# Side-chain swaps in a minibinder against a MaoC-like protein

The target was a MaoC-like domain-containing protein from Pseudomonadota: MTALYTYDSFTPDRVLGHWEEPLDPGLLALWERLFGAQAQDAPARQAGLAVALMMRAYLNVVTPRPPGNIHARQALSVHGLPCSGERVRSTVRCVSKEMRGERRYLQLEVAGEGAGGRPLYTGRMNLIWAA

The starting design was an 80-residue minibinder: MEQTQNPPNKFIGQLGTFDNPVQDEREAKHIALAFLYYETGENIEDAEVEVEEDEEENTYTVTVKVDGKTYVYEFEIEED

Predicted structure:
């Protein structure tokens, strides 16, 4: 039984959950079709893949969500690139929350690791929560 | 889905801002399209992507047009 994640559901400094999945070859193929596989693009491709992994972890851990959430600001640090098929374990944590007037500001952190705990990415998401 | 007509563009997108500077416009495109894909489910393979650089503000603006919708993302450019 899963309850809707409202603003009150979040506790600062608490881990919300984990999400583990292999790096999807289909996602890699899509990205290659869009951008190519040129060596000079590796840092940009790495950043895009990190965002994809962050979003997937967030969407699968913080569920169900009210409609109308806003992604106001993001920060991303990329530490490494996962190999195709490598299992990526992401941890989603609430960093802080604050009411500013009627708006429910929420800050989450998502950190992803590969095999052996190799750091891959750290993302910070600043959201305005709808309920 | 068939694209038999290109109606006039109407801005109905959602703005996103990224706090970390990006190194170049390719990084901005990758980030914007990854975010758009998962946030909205739009078919990014059919998207028209434009990047404008504002040298005075040291920013990129990434505009993505897909299925008659327009999405705009802003990025700061990494400085030395």

The site was mostly helical. The binder's first helix lay across a largely nonpolar target surface that included Trp31, Ala47, Gly48, Val51 and Met55. Bordering it were the target's charged Arg33 and Asp41 and a strand running from Ile70 to Leu76.

All structures and binding changes here were computed, not measured. Each candidate was made from, and compared with, the best design so far, called the parent.

## 1. H30I/Y38D

In the H30I/Y38D candidate, the predicted interaction with the target was weakened. In the parent, binder His30 hydrogen-bonded to target Trp31 and the Ala44 backbone, while binder Tyr38 rested against target Ala52, Met55 and Arg56. The candidate could not be placed reliably. Isoleucine cannot make those side-chain bonds, and aspartate puts a charge where a ring had been, so either swap could have been responsible.

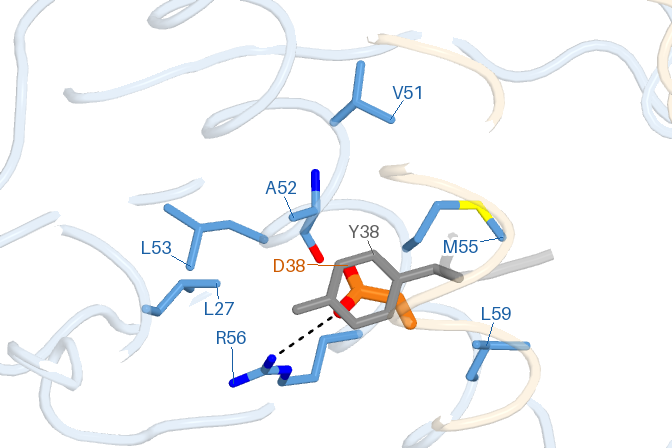
Y38D, with the old side chain in gray, the new one in orange, and target residues including Ala52, Met55 and Arg56 in blue. Here and below, any dashes link polar atoms that lie close in one sampled model; the discussion ignores those that don't recur across predictions.

## 2. F18M

Following F18M, the modelled complex showed impaired binding. Phe18, on the binder's first strand, had leaned on target Gln74, and no trustworthy arrangement emerged with methionine. A flat, rigid ring may fit against the target strand better than a flexible chain does.

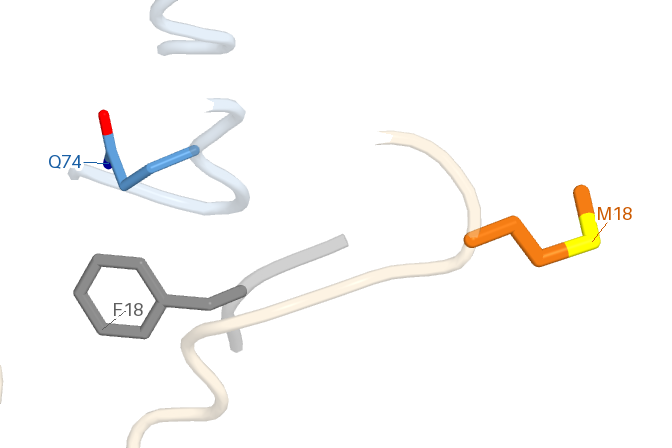
F18M laid onto the parent's pose, beside target Gln74.

## 3. N20S/E27M

Computationally, the binder carrying N20S/E27M bound far more favorably than the parent, and it became the new parent. Asn20, in a binder loop, had hydrogen-bonded to the backbone of target Leu76, whereas serine made no consistent contact in this model. On the binder helix, Glu27 had touched target Ala44 and Ala47, and methionine lay against Pro43 and Ala44. Binder Phe35 also gained contact with target Met54, and binder Tyr37 with target Leu27.

Methionine plausibly suited this nonpolar patch better than a carboxylate, but neither swap was tested alone.

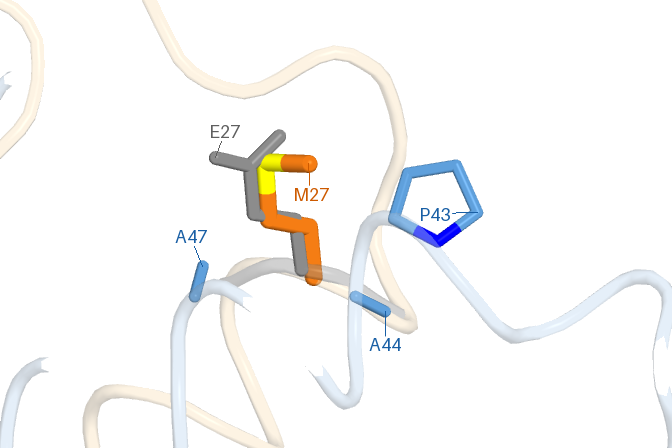
E27M beside target Pro43, Ala44 and Ala47.

## 4. I31M

With I31M, affinity was expected to stay about the same, and the parent was kept. Methionine retained this helix position's contacts with target Ala47 and Val51 and also reached Leu76. However, binder Phe18, Phe35 and Tyr37 lost touch with target Leu76, Met54 and Leu27, respectively, so gains and losses may have cancelled.

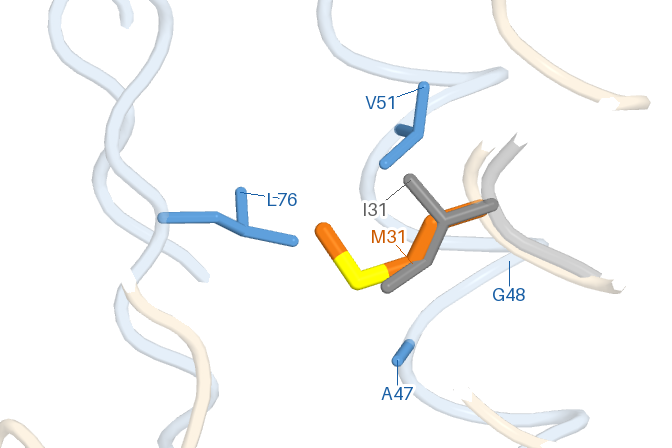
I31M among target Ala47, Gly48, Val51 and Leu76.

## 5. I31D/A34E

Swapping in I31D/A34E left a much weaker predicted binder. Binder Ile31 had covered target Ala47 and Val51, and binder Ala34, one helical turn along, had nestled against target Trp31, Gly48 and Val51. The candidate had no dependable placement. Burying carboxylates on this nonpolar surface was probably costly, though each swap's share remained unknown.

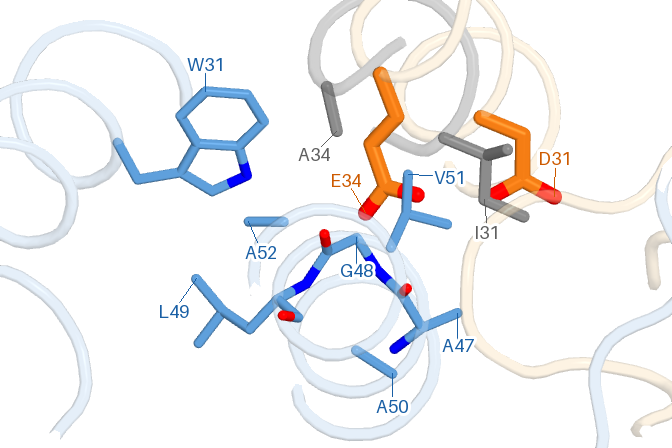
I31D/A34E laid onto the parent's pose, near target Trp31, Ala47, Gly48 and Val51.

## 6. Q5S/A34L

The computed effect of Q5S/A34L was strongly unfavorable for binding. Gln5, in a binder loop, had no lasting target contact, whereas binder Ala34 sat directly against target Trp31, Gly48 and Val51. The new complex was too uncertain to read. Helices can approach closely at a glycine, so leucine may have lacked room.

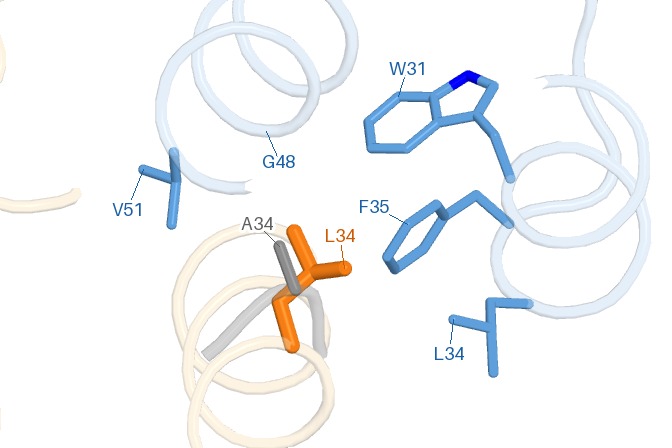
A34L among target Trp31, Leu34, Phe35, Gly48 and Val51.

## 7. Q14K/Y38F

In the Q14K/Y38F candidate, the predicted interaction was roughly preserved, and the parent stayed. Neither glutamine nor lysine at binder loop position 14 engaged the target steadily. On the binder helix, Phe38 met the same target residues as tyrosine had: Leu27, Ala52, Met55, Arg56 and Leu59. This suggested that the ring mattered more than its hydroxyl.

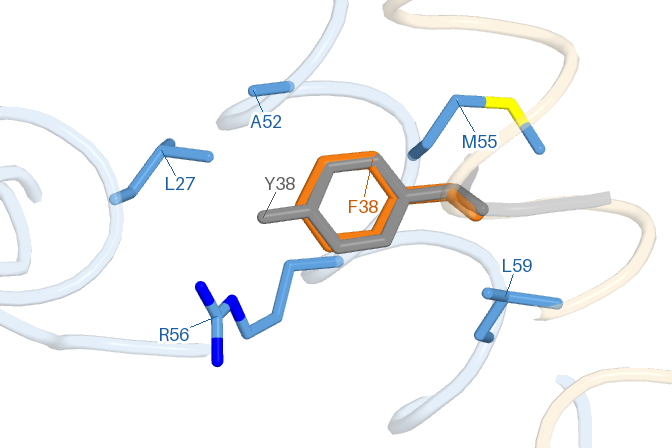
Y38F with target Leu27, Ala52, Met55, Arg56 and Leu59.

## 8. A34L/Y38F

Following A34L/Y38F, the modelled complex showed greatly impaired binding. Binder Ala34 had fitted beside target Gly48, and binder Tyr38 beside target Met55, but their replacements could not be located with confidence. Since phenylalanine was tolerated in candidate 7 and A34L also appeared in candidate 6, crowding by leucine was the likelier explanation, though it was never isolated.

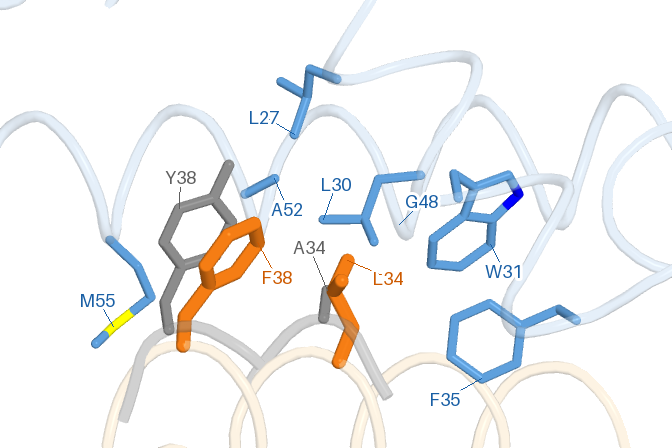
A34L/Y38F with target residues including Trp31, Gly48, Ala52 and Met55.

## 9. D19E/E45D

Computationally, the binder carrying D19E/E45D bound far less favorably than the parent. Both swaps lay in binder loops, and position 19 had no stable target contact before or after. Binder Asp45 kept glutamate's salt bridge to target Arg33 but no longer touched Leu30. Binder His30 also lost its hydrogen bond to target Trp31, and binder Tyr37 its contact with target Leu27. Conserving the charges was apparently not enough.

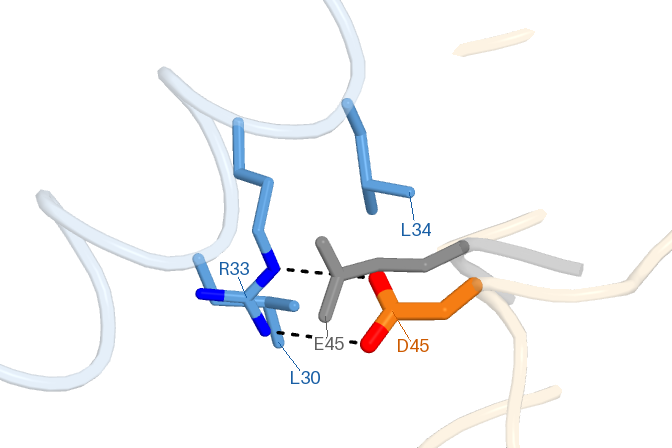
E45D beside target Leu30, Arg33 and Leu34.

## 10. F35Q

With F35Q, affinity was expected to increase, and this candidate became the parent. Phe35, on the binder helix, had contacted target Val51, Met54, Met55, His71 and Gln74. Glutamine stayed against Met55 and formed a hydrogen bond to His71. Elsewhere, binder Gln14 settled against target Ile70, while binder Glu39 left target Met55. Where the nonpolar surface met the more polar strand, a well-placed amide may have been worth more than broad packing.

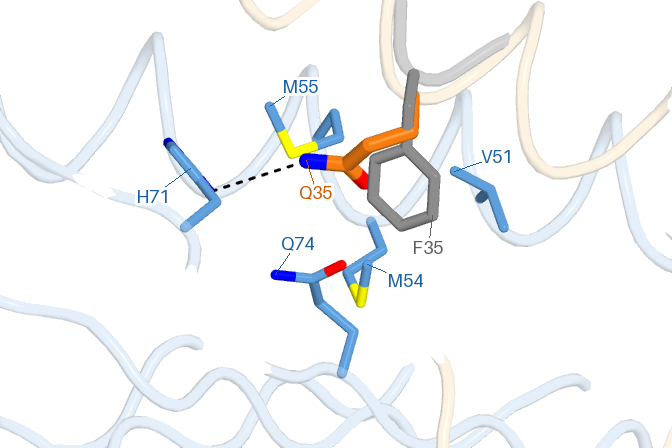
F35Q among target Val51, Met54, Met55, His71 and Gln74.

## 11. Q14E/Y38M

Swapping in Q14E/Y38M gave a weaker predicted binder. Binder Glu14 lacked glutamine's contact with target Ile70, and binder Met38 kept tyrosine's partners except target Leu59. Binder Gln35 gained a hydrogen bond to target Gln74, and binder Glu39 shifted from target His71 to Met55. Lost packing at either swapped position could have explained the decline.

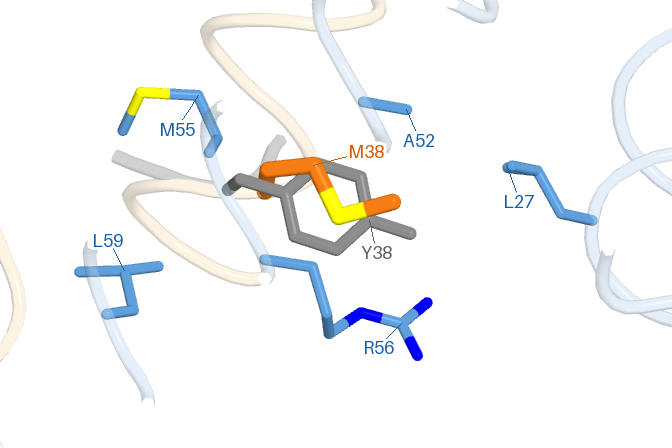
Y38M with target Leu27, Ala52, Met55, Arg56 and Leu59.

## 12. H30E

The computed effect of H30E was unfavorable for binding. His30, on the binder helix, had hydrogen-bonded to target Trp31 and Asp41. Glutamate instead made a hydrogen bond to target Gln38 and a salt bridge to Arg45. Among other rearrangements, binder Arg26 gave up its salt bridge to target Asp41. A new negative charge near that aspartate may have disturbed the polar network more than the new bonds repaid.

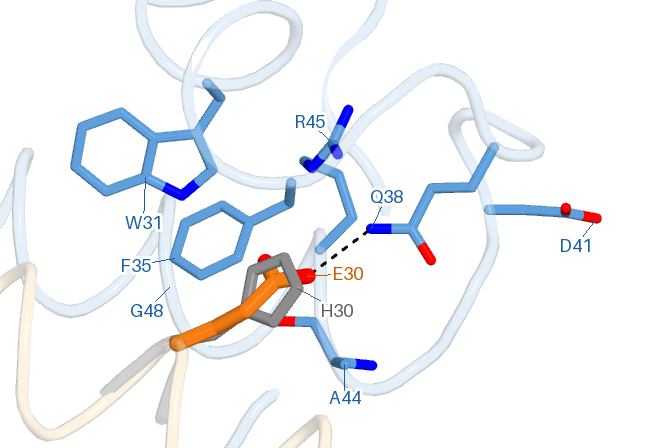
H30E with target residues including Trp31, Gln38, Asp41 and Arg45.

## 13. I31Y

In the I31Y candidate, the predicted interaction was greatly weakened. Binder Ile31 had sat against target Ala47 and Val51, and tyrosine yielded no credible complex. Given that flexible methionine was tolerated here, the rigid ring was probably too bulky.

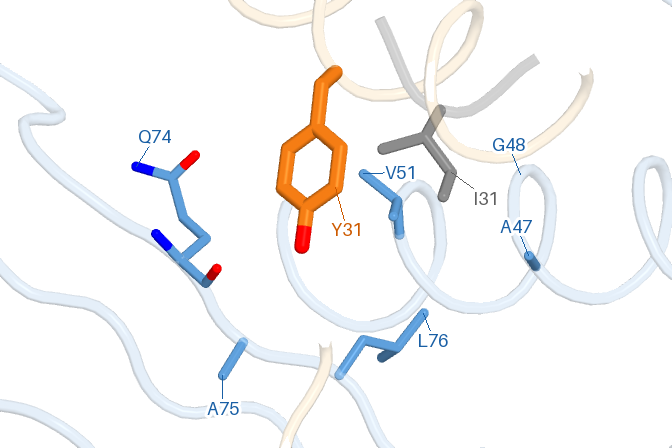
I31Y laid onto the parent's pose, near target Ala47, Val51, Gln74 and Leu76.

## 14. Y37V

Following Y37V, the modelled complex showed poorer binding. Tyr37 had extended from the binder helix to target Leu30, and valine, presumably too short, found no steady partner. Binder His30 and Leu33 also lost their hydrogen bond and packing, respectively, with target Trp31, and binder Tyr38 parted from target Leu27. A new hydrogen bond from binder Gln35 to target Gln74 evidently did not compensate.

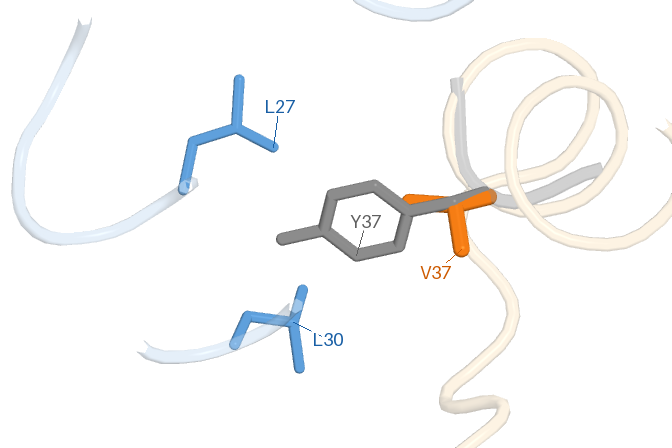
Y37V beside target Leu27 and Leu30.

## 15. G16A/Q35R

Computationally, the binder carrying G16A/Q35R bound less favorably than the parent. Binder strand position 16 only grazed target His71 and Ala72 with either residue. Binder Arg35 hydrogen-bonded to both the side chain and backbone of target His71 and touched Val51, but lacked glutamine's contact with Met55. Binder Glu39 rearranged, while binder Gln14 and Tyr38 lost target Ile70 and Leu59, respectively. Those losses may have outweighed the added bonds, but neither swap could be singled out.

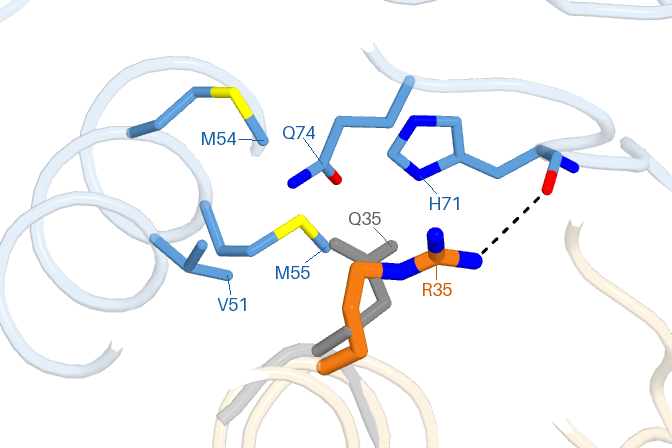
Q35R among target Val51, Met54, Met55, His71 and Gln74.

## 16. E45D

With E45D, affinity was expected to fall sharply. Binder Glu45 had lain against target Leu30 while forming a salt bridge with Arg33, whereas aspartate merely brushed target Leu34. The binder also lost the His30 hydrogen bond and Leu33 packing to target Trp31, and Tyr37's contact with target Leu30. This swap alone reproduced the large drop of candidate 9, suggesting that glutamate's extra methylene was needed to combine packing with charge pairing.

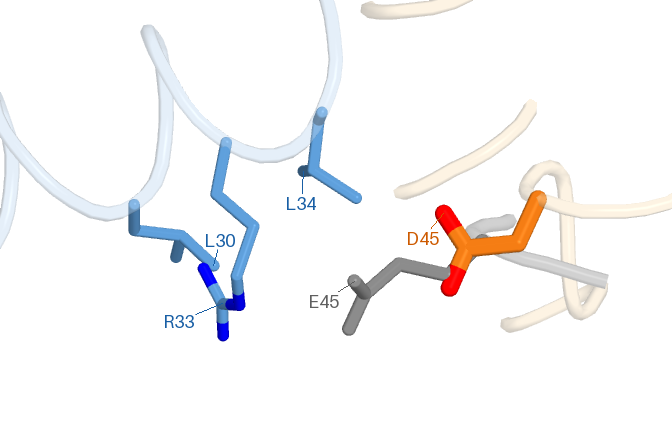
E45D with target Leu30, Arg33 and Leu34.

## Overall result and design guidance

The best design was candidate 10, which carried N20S/E27M/F35Q and was predicted to bind far better than the start: MEQTQNPPNKFIGQLGTFDSPVQDERMAKHIALAQLYYETGENIEDAEVEVEEDEEENTYTVTVKVDGKTYVYEFEIEED

Its interface was modelled with confidence. Alongside the helix contacts, binder Thr17 and Asp19 made backbone hydrogen bonds with the target strand. In this model, binder Asp19 also formed a salt bridge with target Arg73, and binder Ser20 bonded to the backbone of target Leu76.

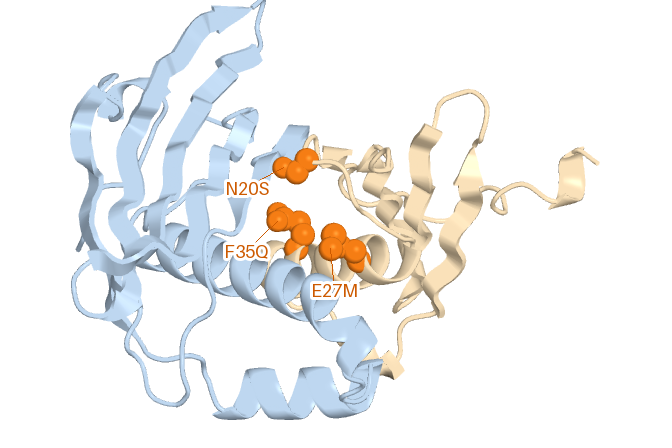
The whole final complex, with the target in pale blue, the binder in pale orange, and side chains that differ from the start as orange spheres.

The predictions favored a closely fitting binder helix, with a small alanine at 34, isoleucine or methionine at 31, tyrosine at 37 and an aromatic ring at 38. Around that core, they favored Phe18 on the binder's strand and the pair Ser20 and Met27. The preferred polar contacts were binder His30 with target Trp31 and Asp41, binder Gln35 with target His71, and binder Glu45 with target Arg33.

On single-swap evidence, the predictions argued against binder methionine at 18, glutamate at 30, tyrosine at 31, valine at 37 and aspartate at 45. Combined swaps also suggested avoiding bulk at 34 and negative charge at 31, 34 or 38, where the target offered a mostly nonpolar surface.